# Editing a minibinder against 26S proteasome non-ATPase regulatory subunit 1

The target is 26S proteasome non-ATPase regulatory subunit 1, or possibly one domain of it: MQGHEKEALQLMATYLPKDTSPGSAYQEGGGLYALGLIHANHGGDIIDYLLNQLKNASNDIVRHGGSLGLGLAAMGTARQDVYDLLKTNLYQDDAVTGEAAGLALGLVMLGSKNAQAIEDMVGYAQETQHEKILRGLAVGIALVMYGRMEEADALIESLCRDKDPILRRSGMYTVAMAYCGSGNNKAIRRLLHVAVSTVILLTL

The starting binder: AFKKIVKSVAKKIVKEAEKNPNIPKNPRDLLRFILDAAAEVAKKLNLTPEQVADFKISVLEAFPETLLKRAA

The predicted pose of the binder on its target:
Amino acid sequence: MQGHEKEALQLMATYLPKDTSPGSAYQEGGGLYALGLIHANHGGDIIDYLLNQLKNASNDIVRHGGSLGLGLAAMGTARQDVYDLLKTNLYQDDAVTGEAAGLALGLVMLGSKNAQAIEDMVGYAQETQHEKILRGLAVGIALVMYGRMEEADALIESLCRDKDPILRRSGMYTVAMAYCGSGNNKAIRRLLHVAVSTVILLTL
Amino acid sequence: AFKKIVKSVAKKIVKEAEKNPNIPKNPRDLLRFILDAAAEVAKKLNLTPEQVADFKISVLEAFPETLLKRAA
């Protein structure tokens, strides 16, 4: 894994933007995403590059790929500079950019239980009118609580009682992520009964 | 059209995670596994770049849903 930095630079050169057409934007965004994926959780040398590329991106498709790539490269780092840039992109309230930024915030804060990140993400999810942004945030919120087990229970219960069905779904995602690999299926089933009963009542 | 394929990919991922307990313990390995599996299927389907992005996010959403159904 440590020997991939040289190959990453060559791959980066392959994906660098060469054209401003809409098809070029998809290639550019896909390139930034792929670079982040290659360096997932090992991206210390690439994180600064992706930060700079995302800061200078003016196209929502490029920002989408860049946000996801940056989140993957900086996964679990809790780096404040990465978090702040992704939050800035989220708050532009552009559906395409925000979907990726919301998810990427969860990636950066993966398993951190960071209270400020949860407050920011849930608060914005309750303000935005874009379903795509809500979908990204729903997954992102769950990722912040990855592996936290019972520490996530209060958040899970709060999300599952939300009036917005996408935030209720985020509560269910959070059960899955918080208890993933725990072997505590009894706790999972208990929380699922509460969440599913609430969802059934509100959707029927 | 992709809804059934998304669910099939998510089921495969959950089954593999159950076989290898180290994957759930390392969230980066889990996320890489999910995204690689989605990318492999997207390549077979010759999806446009926009469709690939939507497909990957859909698989990420389907994974926790599938996990919960199996725990129930």

All structures and outcomes here are computed predictions, not laboratory measurements.

## Arg28Met, Leu35Ser and Ala71Ser

What do Arg28Met, Leu35Ser and Ala71Ser do to predicted affinity? They lower it sharply, so the starting design remains the running best.

In the binder's second helix, Arg28 rests against target Asn41 and Met75, and Leu35 against target Leu37 and Leu72. In its third, Ala71 meets target Ile188. The candidate cannot be placed reliably on the target. Serine plausibly suits those hydrophobic neighbors poorly, but no edit is tested alone.

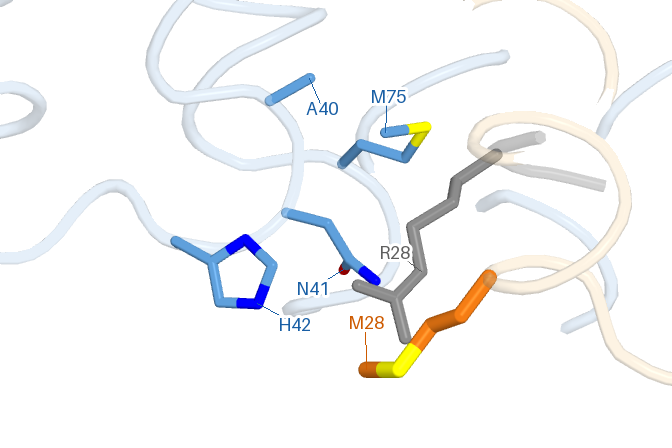
Arg28Met, with the old side chain gray, the new one orange, and target Ala40, Asn41, His42 and Met75 blue. Only one of the repeated predictions is pictured each time, with dashes for its possible hydrogen bonds; some don't hold up in repeat predictions, and the text doesn't count them.

## Pro27Val, Ser58Gln and Leu68Gly

Do Pro27Val, Ser58Gln and Leu68Gly make the modelled binder less effective? Yes, it is predicted to be far less effective, and the edits are dropped.

Binder Pro27 lies against target Leu110 and Tyr146, while binder Ser58 only grazes target Arg135. Binder Leu68 nestles among target Met172, Val175, Ala176 and Leu192. No dependable complex emerges afterward. Glycine may empty that hydrophobic patch and loosen the helix.

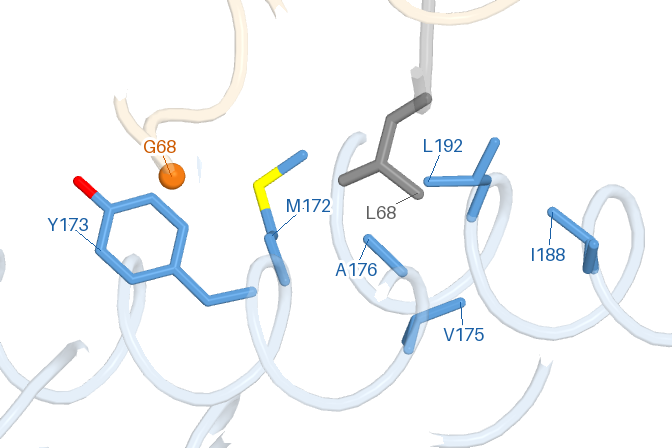
Leu68Gly, overlaid on the earlier pose near target Met172, Val175, Ala176 and Leu192.

## Arg32Lys, Ala53Asn and Lys56Thr

Would Arg32Lys, Ala53Asn and Lys56Thr hurt predicted binding? No, they should help, and this candidate becomes the running best.

Binder position 32 trades a hydrogen bond to the backbone of target Leu37 for contact with target Ala40. In the third helix, Ala53 hardly reaches target His64, whereas Asn53 hydrogen-bonds to it and touches target Leu68. Binder Thr56 preserves a hydrogen bond to target Tyr33. Asparagine's longer, polar side chain may contribute to the shared gain.

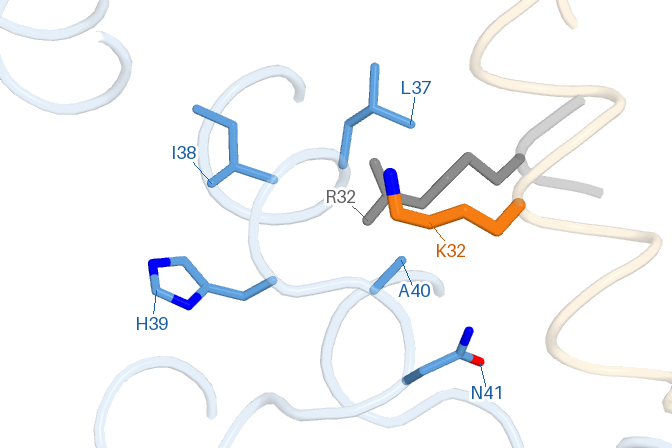
Arg32Lys beside target Leu37, Ala40 and Asn41.

## Leu35Ala, Glu61Leu and Leu68Val

How do Leu35Ala, Glu61Leu and Leu68Val affect computed affinity? They lower it and are set aside.

The binder shifts, and its Ala35 no longer reaches target Leu72. In the third helix, Glu61Leu exchanges a salt bridge with target Arg135 for contact with target Glu99 and Val139. Binder Val68 touches target Met172 and Tyr173 but misses Val175, Ala176 and Leu192. Shorter hydrophobic side chains and the lost charge could both matter.

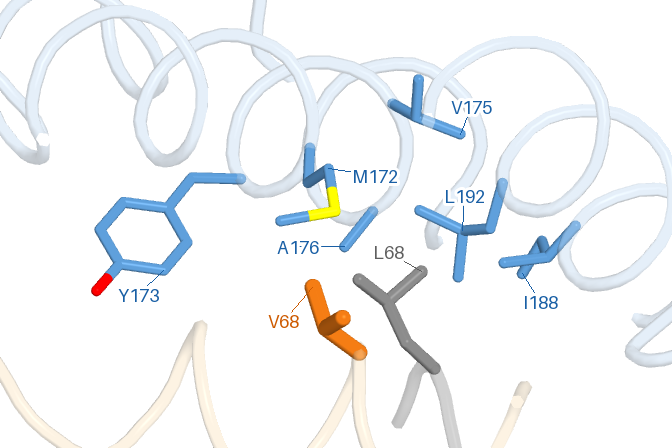
Leu68Val near target Met172, Tyr173, Val175 and Leu192.

## Pro64Lys and Glu65Gln

Is the binder expected to be less effective with Pro64Lys and Glu65Gln? Yes, much less, so neither is kept.

On the third helix, Pro64 sits against target Tyr173 and Met177, and Glu65 hydrogen-bonds to that tyrosine. The candidate's placement is too uncertain to give new contacts. One possible cost is pushing a charged lysine against a largely nonpolar surface.

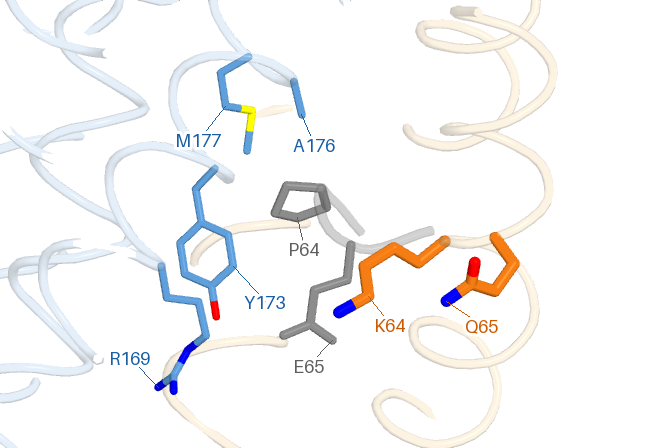
Pro64Lys and Glu65Gln, overlaid on the earlier pose near target Arg169, Tyr173 and Met177.

## Pro27Phe and Ala71Ser

Would Pro27Phe and Ala71Ser hurt how the modelled binder sticks? Yes, they are predicted to hurt badly, and the running best stands.

Binder Phe27 keeps proline's partners and adds target Leu143 and Met177. Binder Ser71, however, only skims target Ile188 and loses alanine's backbone hydrogen bond to target Arg189. Binder Leu30, Leu31 and Ile57 also lose contacts. The bulky ring may gain its own packing at the expense of the wider fit, though serine could share the blame.

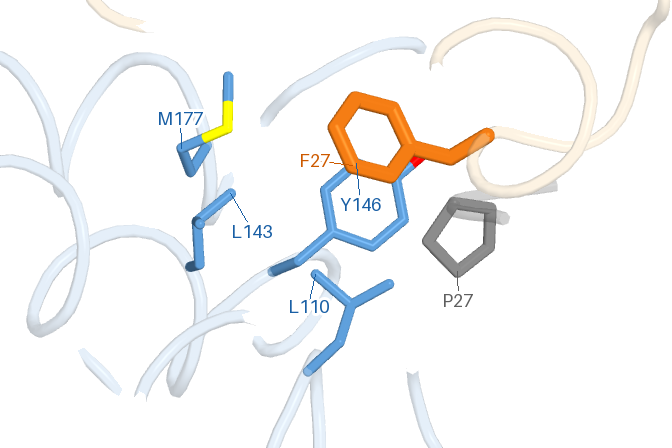
Pro27Phe among target Leu110, Leu143, Tyr146 and Met177.

## Lys32Arg, Glu50Gly and Leu60Ser

What happens to predicted affinity with Lys32Arg, Glu50Gly and Leu60Ser? It falls steeply, and the edits are discarded.

Binder Lys32, Glu50 and Leu60 touch target Ala40, Tyr26 and Leu103, respectively; the candidate has no trustworthy bound arrangement. Arginine merely restores the starting residue, so suspicion falls on the third helix, where glycine adds flexibility and serine removes hydrophobic bulk.

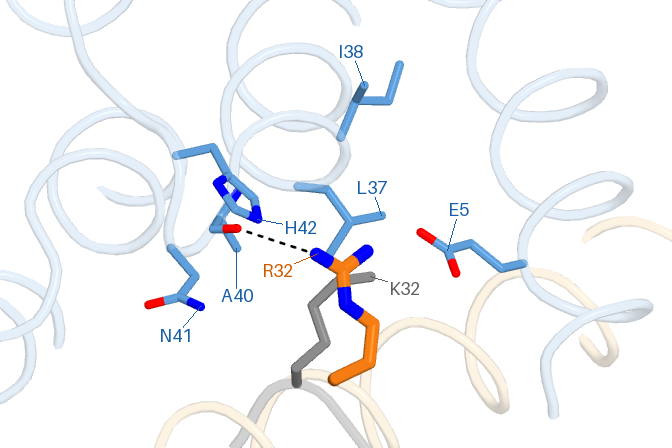
Lys32Arg near target Glu5, Leu37, Ala40 and Asn41.

## Lys32His, Val52Trp and Leu60Thr

Do Lys32His, Val52Trp and Leu60Thr render the binder less effective in the prediction? Yes, by a wide margin, so none carries forward.

Besides revisiting positions 32 and 60, this candidate enlarges third-helix Val52, which leans on target Tyr33. Where the binder then sits is unresolved. Tryptophan might crowd the tyrosine, and threonine might fall short of target Leu103.

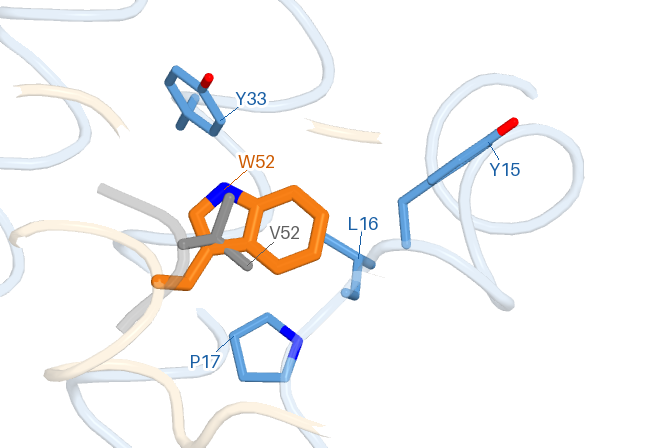
Val52Trp near target Tyr15, Leu16, Pro17 and Tyr33.

## Leu30Ala and Glu61Gln

Would Leu30Ala and Glu61Gln weaken modelled binding? Yes, they are predicted to, and the running best is unchanged.

Trimming binder Leu30, in the second helix, removes its contact with target Tyr146, and the binder changes position. Glutamine resembles glutamate in size but is neutral, so the salt bridge to target Arg135 disappears. This again suggests that charge matters at position 61, without isolating it.

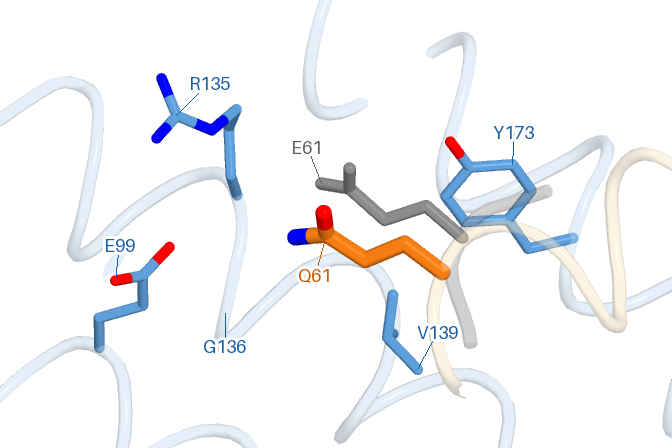
Glu61Gln near target Arg135, Val139 and Tyr173.

## Val52Thr and Asp54Glu

What do Val52Thr and Asp54Glu do to computed affinity? They raise it, and both join the running best.

Binder Thr52, similar in shape to valine, stays against target Tyr33. Binder Glu54 remains near the like-charged target Glu99, as aspartate does, but adds a salt bridge to target Arg135, probably thanks to its extra length. The binder also resettles, with its Pro27 replacing Pro24 in a backbone hydrogen bond to target Tyr146, so the benefit may not be purely local.

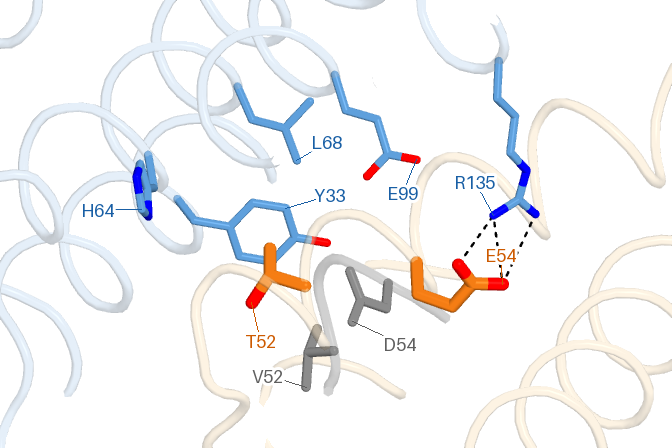
Val52Thr and Asp54Glu with target Tyr33, Glu99 and Arg135.

## Lys43Met and Leu67Val

Do Lys43Met and Leu67Val make the modelled binder less effective? No, it is predicted to be about equally effective, and the running best stays.

In the second helix, Lys43 has no lasting target partner, while Met43 reaches target Ile38. In the third, Leu67Val retains target Ala176 but gives up Cys180. The packing gained and lost may roughly cancel.

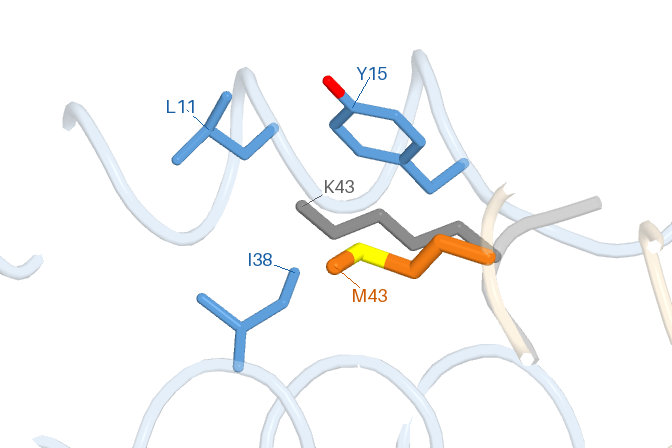
Lys43Met near target Leu11, Tyr15 and Ile38.

## Ala38Tyr, Thr52Gln and Asn53Ile

Would Ala38Tyr, Thr52Gln and Asn53Ile hurt the binder's predicted grip? Yes, severely, and they are left behind.

Second-helix position 38 only brushes target Leu37 either way. Binder Gln52 keeps target Tyr33 and adds a hydrogen bond to target His64. Binder Asn53 makes only glancing contacts in the running best, whereas Ile53 presses against target His64, Leu68 and Glu99. These local gains do not explain the decline, although binder Arg28 and Leu35 lose contacts elsewhere.

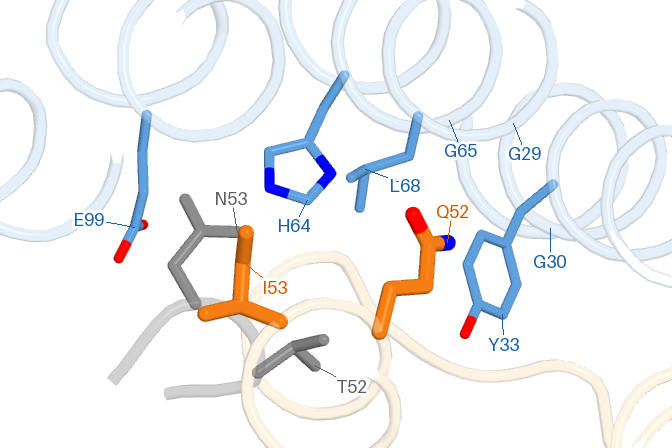
Asn53Ile and Thr52Gln near target Tyr33, His64, Leu68 and Glu99.

## Glu61Leu and Leu68Met

How does predicted affinity respond to Glu61Leu and Leu68Met? It drops greatly, so neither is adopted.

Binder Leu61 touches target Val139 but forfeits the salt bridge to target Arg135. As the binder moves, its Met68 holds target Met172 and Leu192 while losing Val175 and Ala176. Alongside the missing charge, this hints that leucine's branched shape matters at position 68.

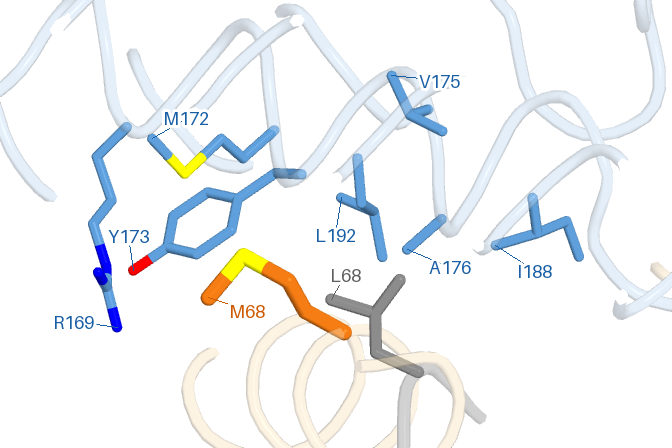
Leu68Met among target Met172, Val175, Ala176 and Leu192.

## Leu35Asn, Pro64Leu and Leu67Ile

Are Leu35Asn, Pro64Leu and Leu67Ile expected to leave the binder less effective? Yes, far less, and the running best holds.

In a shifted complex, binder Asn35 leaves target Leu72 and Met75 to touch target Leu37 and hydrogen-bond to Tyr33. Binder Leu64 adds target Ala176 to proline's partners, while binder Ile67 scarcely reaches that alanine and loses target Cys180. The new contacts may be poor compensation for the hydrophobic packing surrendered.

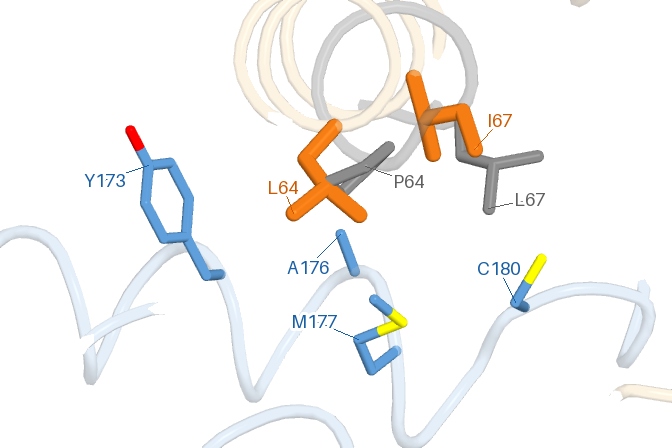
Pro64Leu and Leu67Ile beside target Tyr173, Ala176, Met177 and Cys180.

## Arg28Lys, Pro64Ala and Ala71Gln

Would Arg28Lys, Pro64Ala and Ala71Gln hurt modelled binding? No, they are predicted to help, and all enter the running best.

Binder Lys28 still touches target Leu110 but loses the hydrogen bond to its backbone. Binder Ala64 keeps target Tyr173 without Met177, and binder Gln71 keeps target Ile188 without the bond to Arg189. These losses do not explain the gain. Alanine may steady the helix better than proline, and the adjusted pose brings binder Asn53 to the backbone of target His64 and binder Ile57 onto target Glu99 and Leu103.

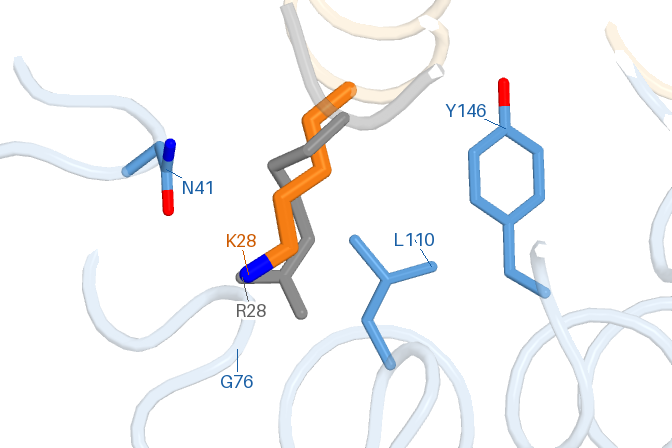
Arg28Lys near target Asn41, Gly76, Leu110 and Tyr146.

## What this target wants from a binder

The best design overall carries Arg28Lys, Arg32Lys, Val52Thr, Ala53Asn, Asp54Glu, Lys56Thr, Pro64Ala and Ala71Gln. It is predicted to bind far better than the start, with a confidently modelled interface.

Its sequence: AFKKIVKSVAKKIVKEAEKNPNIPKNPKDLLKFILDAAAEVAKKLNLTPEQTNEFTISVLEAFAETLLKRQA

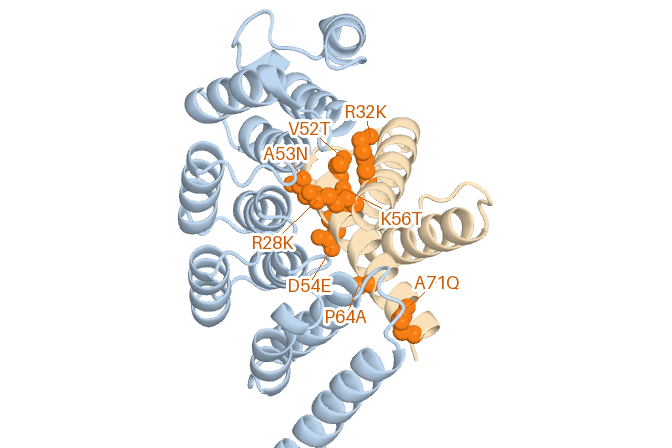
The final complex, with the target pale blue, the binder pale orange and side chains that differ from the start as orange spheres.

Because the edits come in groups, preferences at single positions are inferences. The predictions favor a hydrophobic binder face: Pro27 and Leu31 against target Tyr146, Leu35 against target Leu72, Ile57 and Leu60 against target Leu103, and Leu68 among target Met172, Val175 and Ala176.

Around that face, they favor glutamates at binder positions 54 and 61 to pair with target Arg135, and compact polar residues at 52, 53 and 56 near target Tyr33, His64 and Leu68. A small side chain suits binder position 64, while lysines at 28 and 32 and glutamine at 71 are accommodated.

The predictions disfavor shrinking binder leucines 35, 60 and 68, neutralizing Glu61, placing serine at 71, or adding bulk at 27, 52 or 64, even when the larger side chain gains contacts of its own.